The target is an HTH (helix-turn-helix) domain-containing protein from Aquimarina, and the sequence used here may be just one domain of it.

Target sequence: MNVIIKQIELIARIDQLIRLEATGCPVSLSKRLGVSKTTLYRIINTMKDLNAPVVYDPYVESFVYEEAVGFQFGFYTSASLNANRQGVKKYA

The site spans the target's N-terminal helix, a second helical patch and an extended stretch rich in aromatic residues. Facing it is a 64-residue minibinder with two helices joined by loops and a short strand.

Starting binder: SKREKFLRDANELFDEFSKELEEGDESNKFVIATFSENPKPVTPDNFKEDFKDLVKKLLKLVED

The predicted pose of the binder on its target:
């Protein structure tokens, strides 16, 4: 399987959990994903390089987005792109 | 090596996506790995640069 697709799929899984505010703490998330905490933070930092406004919220016990965003990769219709507001935290 | 495999896989994916982008129309927009409220589809003109930027960032996840 293509390594880049594997990395994208992993980011998409983390994105879905973040949008649901359901990652758990860093230890729990790393265990769920089958990676070390070090590898998890490398992935989080890569997501930040991709402009993800991700932070850890200890009161929610989850990574969360500071802005209404979600991860997008692939082919979409114009309608699908314009309606993409699923799983992002609202600011108002 | 893992780095060599990554780069081969990147070239393979580039060729695959280039073909899909050339054959696409209005109903078949392509978005290259973004965290945005309003994602902007890539154009044929932007694709090569945007794909290289993605690969550079993902290369950081490859073990030496």

All structures and binding outcomes here are computed predictions, not measurements. Each mutant alters the working design, meaning the best binder so far. Residues belong to the binder unless marked as the target's.

## Mutant 1: position 61

Leu61 to Ile leaves predicted affinity about the same and is not kept. From the second helix, the isomer still touches target Gln7, Ile43 and Thr46, though it no longer rests against target Arg42.

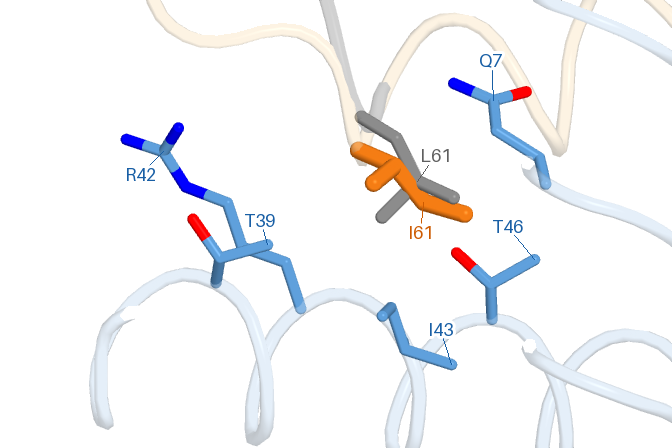
Leu61 to Ile, with the old side chain gray, the new one orange, and target residues including Gln7, Arg42, Ile43 and Thr46 blue. Here and below, any dashes link polar atoms that lie close in one sampled model; the discussion ignores those that don't recur across predictions.

## Mutant 2: position 34

Thr34 to Asn is inferior by the score. This strand position keeps its backbone hydrogen bond with target Gln72, but neighboring Ala33 loses its own, which may weaken the pairing of the chains.

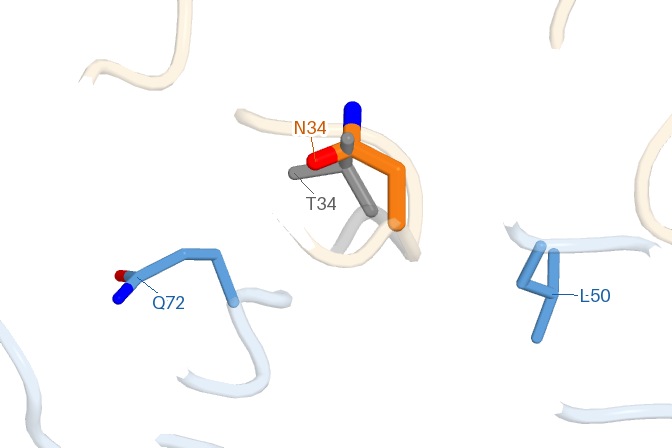
Thr34 to Asn beside target Leu50 and Gln72.

## Mutant 3: positions 35 and 62

With Phe35 to Met and Val62 to Ile, predicted affinity decreases sharply. Phe35 fills a largely hydrophobic target pocket. Methionine still touches target Leu50, Ala52 and Phe71 but misses target Ile11, Asp15, Met47 and Tyr65. Position 62 only grazes the target either way, so the missing ring is the likelier cause.

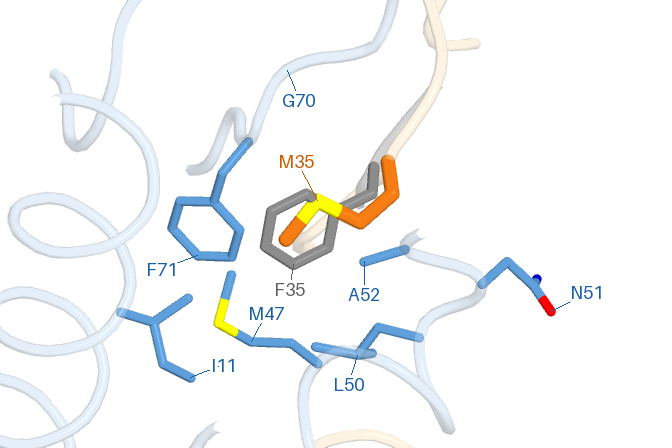
Phe35 to Met among target Ile11, Met47, Leu50 and Phe71.

## Mutant 4: positions 17, 22 and 61

Phe17 to Leu, Glu22 to Lys and Leu61 to Ile have a neutral predicted effect together, and none is kept. In the first helix, position 17 trades target Phe73 for target Phe75 and Tyr91, while position 22 has no lasting partner. Ile61 again lets go of target Arg42.

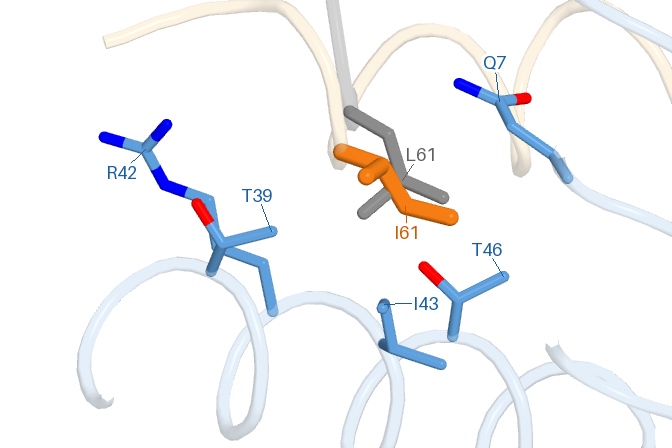
Leu61 to Ile near target Gln7, Arg42, Ile43 and Thr46.

## Mutant 5: positions 20, 29 and 61

Glu20 to Lys, Lys29 to Phe and Leu61 to Ile give a design far inferior by the score. Previously, Glu20 lay against target Phe75, while loop residue Lys29 touched target Leu81 and paired backbones with target Tyr76. The mutant cannot be placed reliably, leaving no new contacts to interpret.

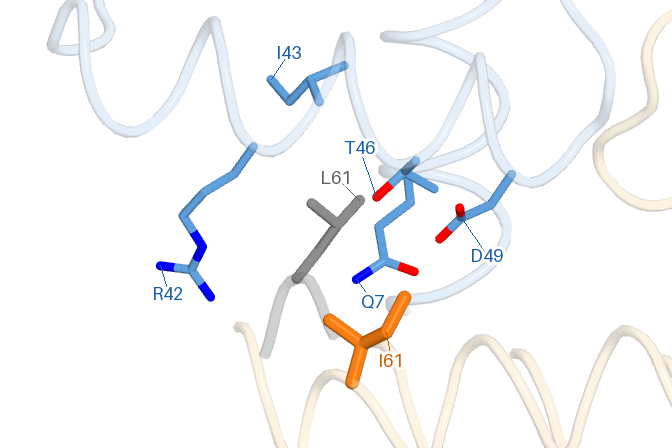
Leu61 to Ile, with the mutant laid onto the earlier design's pose, near target Gln7, Arg42 and Thr46.

## Mutant 6: position 29

Lys29 to Val has a strongly negative predicted effect. Again, no dependable binding arrangement emerges. Valine branches close to the backbone and might disfavor the loop shape that pairs with target Tyr76.

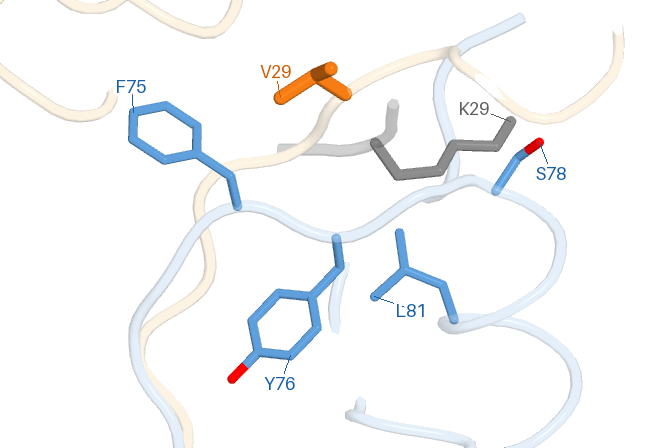
Lys29 to Val near target Phe75, Tyr76 and Leu81.

## Mutant 7: positions 20, 31 and 63

With Glu20 to Arg, Val31 to Tyr and Glu63 to Asp, predicted affinity increases, and all three enter the working design. Arg20 still meets target Phe75, and Tyr31 keeps the backbone bond with target Gly74 while losing touch with target Leu81. Asp63 forms a salt bridge with target Arg42, where glutamate had no stable partner.

Nearby, Phe35 and Ser36 gain backbone bonds with target Leu50 and Gly70, as Thr34 loses its bond with target Gln72. The salt bridge and new pairing plausibly help, but no single substitution can take the credit.

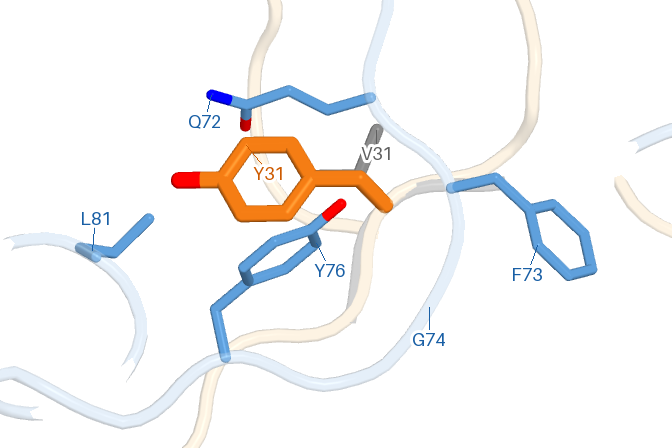
Val31 to Tyr beside target Gln72, Gly74, Tyr76 and Leu81.

## Mutant 8: positions 14, 34 and 61

Phe14 to Arg, Thr34 to Asn and Leu61 to Ile come out about level by the score, so the working design stands. Position 14 stays off the interface. Asn34 gains a hydrogen bond to target Asn51, while Ile61 loses its hold on target Arg42, and these changes may offset each other.

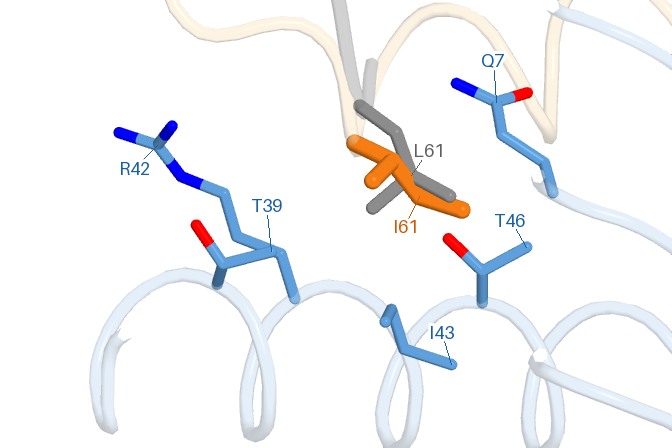
Leu61 to Ile facing target Gln7, Arg42, Ile43 and Thr46.

## Mutant 9: positions 58 and 61

The predicted effect of Leu58 to Tyr with Leu61 to Asn is strongly negative. Tyr58 extends its reach to target Ile11, Thr46 and Leu50. Asn61 hydrogen-bonds to target Thr46 and Asp49 but abandons target Gln7 and Ile43. Polar bonds may not repay the lost hydrophobic fit, or tyrosine may crowd Phe35, which sheds contacts with target Asp15 and Val69.

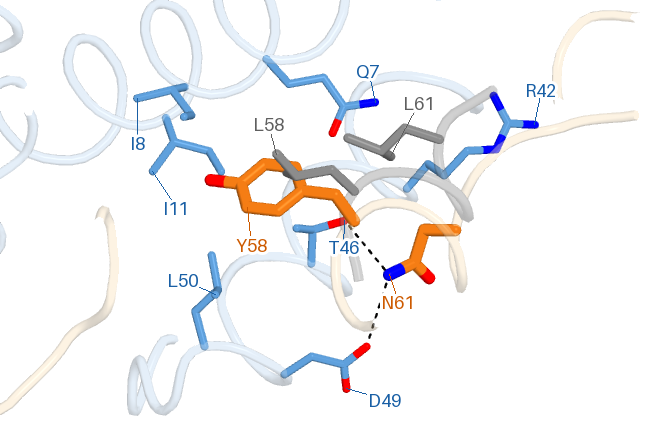
Leu58 to Tyr and Leu61 to Asn among target Gln7, Ile11, Thr46 and Asp49.

## Mutant 10: positions 31 and 35

Predicted affinity decreases steeply with Tyr31 to Leu and Phe35 to Asn. Leu31 loses contact with target Tyr76 and the backbone bond with target Gly74. Small, polar Asn35 gives up the pocket that phenylalanine filled. Either loss could contribute.

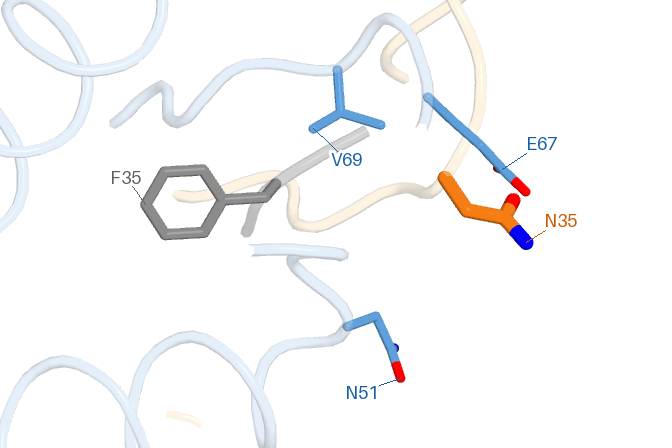
Phe35 to Asn, with the old binder laid onto the new pose, near target Asn51, Glu67 and Val69.

## Mutant 11: position 29

Lys29 to Gly is inferior by the score. The backbone bond with target Tyr76 survives, so this residue's contacts do not explain the drop. Glycine may make the loop too flexible.

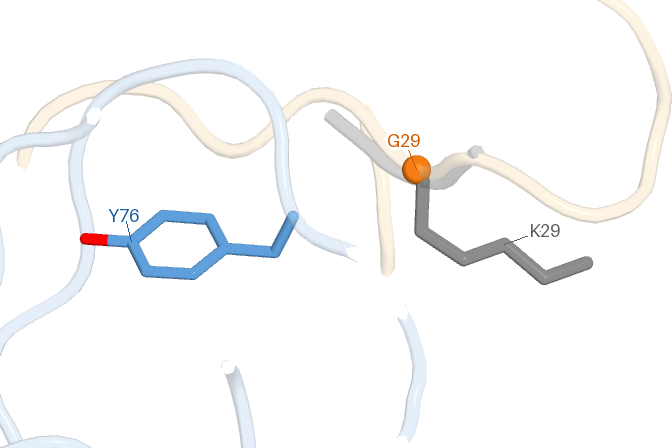
Lys29 to Gly beside target Tyr76.

## Mutant 12: positions 32 and 34

Ile32 to Met with Thr34 to Asn is superior by the score, and both are carried forward. Position 32 only brushes target Gln72 and Phe73 before and after. Asn34 hydrogen-bonds to target Asn51, where threonine made only glancing contacts. That bond may help, but Asn34 alone was unfavorable in the starting binder, where the bond did not form, so context seems to matter.

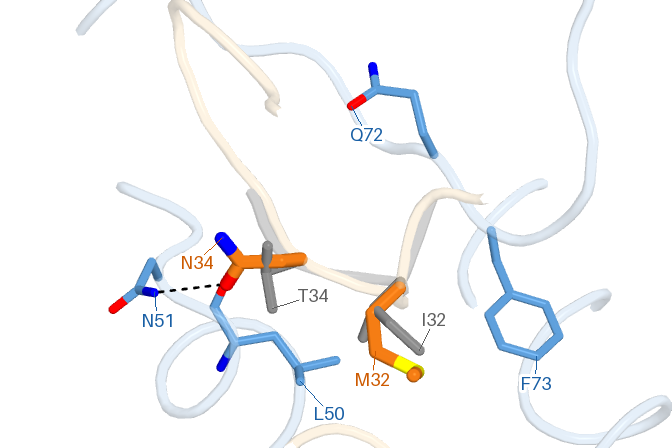
Thr34 to Asn and Ile32 to Met near target Asn51, Gln72 and Phe73.

## Mutant 13: position 17

Phe17 to Tyr makes no appreciable difference to predicted affinity and is set aside. Either ring lies against target Phe73 and Phe75, and the added hydroxyl finds no hydrogen-bond partner on the target.

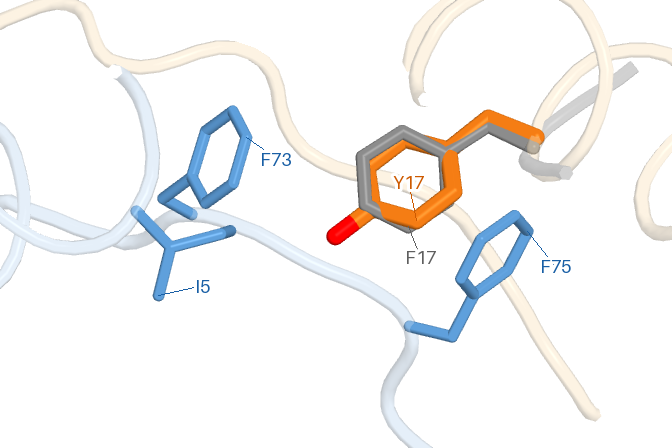
Phe17 to Tyr near target Ile5, Phe73 and Phe75.

## Mutant 14: positions 30, 35 and 60

Combining Phe30 to Met, Phe35 to Asn and Lys60 to Asp has a large negative predicted effect. Met30 keeps target Phe75 but loses target Gly74, and Asn35 again fails to fill the pocket. Asp60 replaces a salt bridge to target Asp49 with a close pair of negative charges, probably adding to the cost.

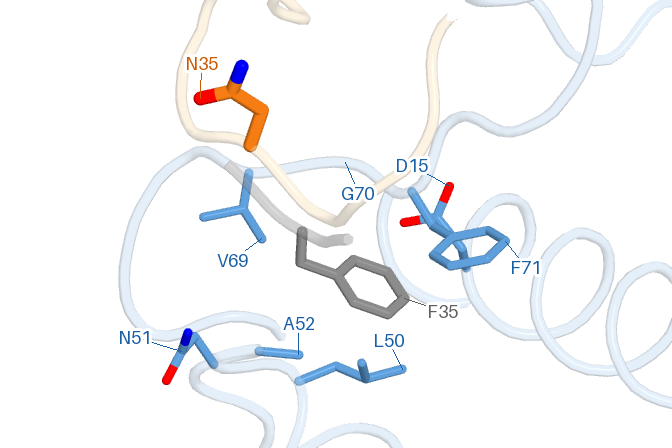
Phe35 to Asn among target Asp15, Leu50, Ala52 and Phe71.

## Mutant 15: position 61

Leu61 to Phe is far inferior by the score. The ring keeps target Gln7 and Ile43 but exchanges target Arg42 and Thr46 for target Thr39. Lys60 also loses its backbone hydrogen bond to target Arg42. Although hydrophobic, phenylalanine appears too bulky for this spot.

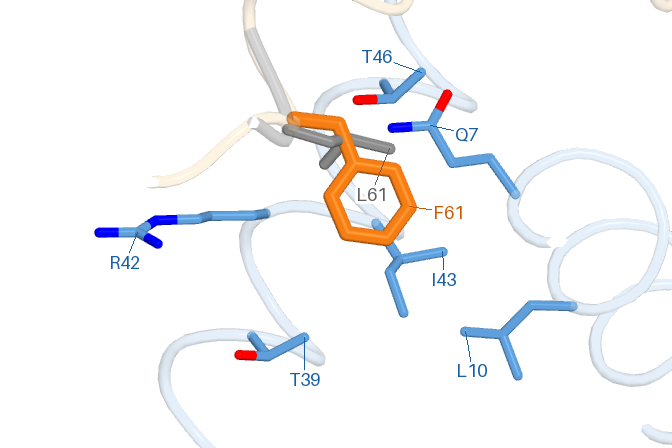
Leu61 to Phe among target Gln7, Thr39, Arg42 and Ile43.

## Mutant 16: positions 31, 61 and 62

With Tyr31 to Ile, Leu61 to Tyr and Val62 to Asp, predicted affinity decreases greatly. Ile31 preserves tyrosine's contacts, and Asp62 loses valine's faint ones. Tyr61 leaves target Gln7 and Ile43 for target Asn45 and Asp49, and the salt bridge from Asp63 to target Arg42 disappears. A ring at 61 is again a likely culprit.

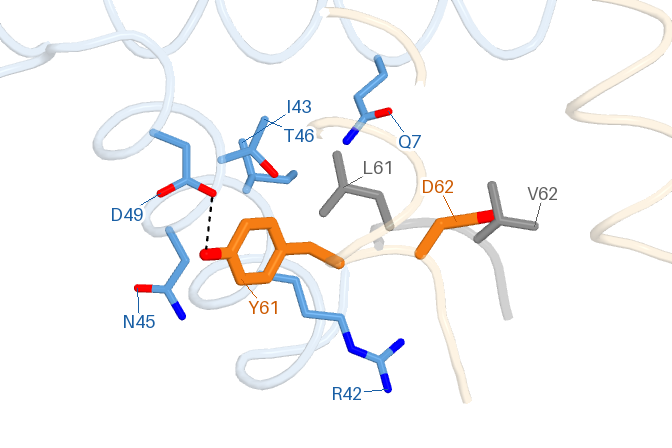
Leu61 to Tyr and Val62 to Asp near target Arg42, Asn45, Thr46 and Asp49.

## Mutant 17: positions 10, 31 and 35

For Ala10 to Phe, Tyr31 to His and Phe35 to Gln, the predicted effect is severely negative. The binder's placement is too uncertain to read contacts from. A polar residue at 35 is suspect, but so are the altered ring at 31 and the added bulk where Ala10 skimmed target Ile4.

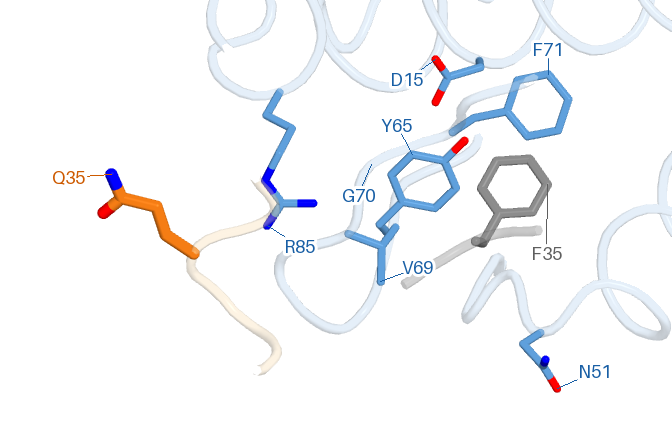
Phe35 to Gln, with the mutant laid onto the earlier design's pose, near target Asp15, Tyr65 and Phe71.

## Mutant 18: position 14

Phe14 to Arg has a positive predicted effect and joins the working design. Neither side chain consistently touches the target, so the benefit is presumably indirect. Elsewhere, Phe6 gains contact with target Val3, Leu13 reaches target Phe73, and Asn34 pairs backbones with target Gln72.

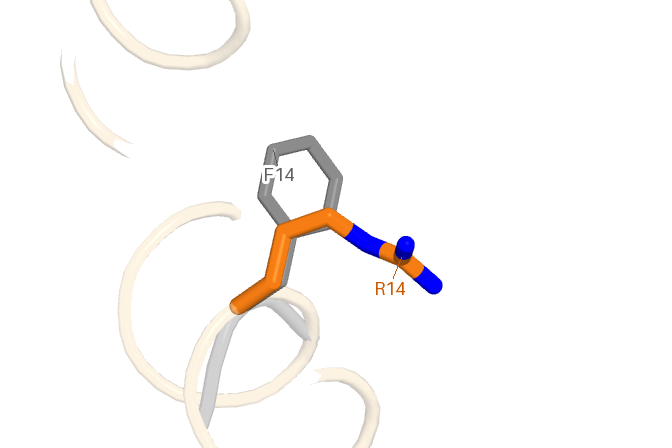
Phe14 to Arg, with no target residue close enough to be drawn.

## What the target wants

The best design is mutant 18, far superior to the start by the score, with a confidently predicted interface. It carries Phe14 to Arg, Glu20 to Arg, Val31 to Tyr, Ile32 to Met, Thr34 to Asn and Glu63 to Asp.

Final binder: SKREKFLRDANELRDEFSKRLEEGDESNKFYMANFSENPKPVTPDNFKEDFKDLVKKLLKLVDD

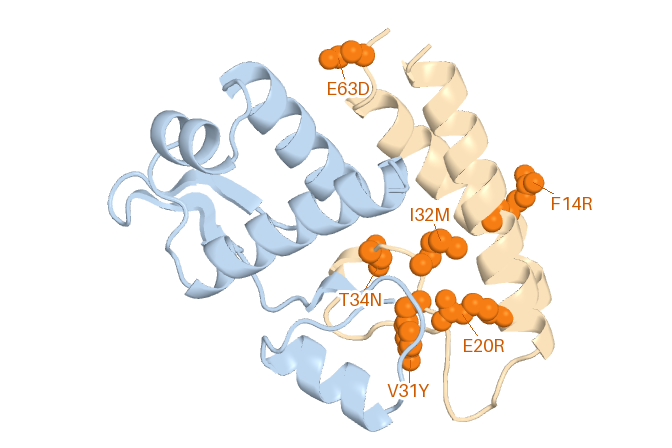
The whole final complex, with the target pale blue, the binder pale orange and side chains that differ from the start as orange spheres.

The predictions favor two hydrophobic anchors: phenylalanine at 35, in the pocket around target Ile11, Met47, Tyr65 and Phe71, and leucine or isoleucine at 61, against target Gln7, Ile43 and Thr46. In the first helix, Phe6 and Leu13 cover target Ile4, while phenylalanine or tyrosine at 17 suits target Phe73 and Phe75.

They also favor backbone pairing between residues 29 to 36 and the target stretch from Gly70 to Tyr76, with lysine kept at 29 and Asn34 reaching target Asn51. Lys60 and Asp63 complement the charges of target Asp49 and Arg42, and arginine is preferred over phenylalanine at 14 in the final setting.

The modelled results argue against valine or glycine at 29, methionine at 35 and phenylalanine at 61. Polar residues at either anchor and a negative charge at 60 also look best avoided, though these appear only alongside other substitutions.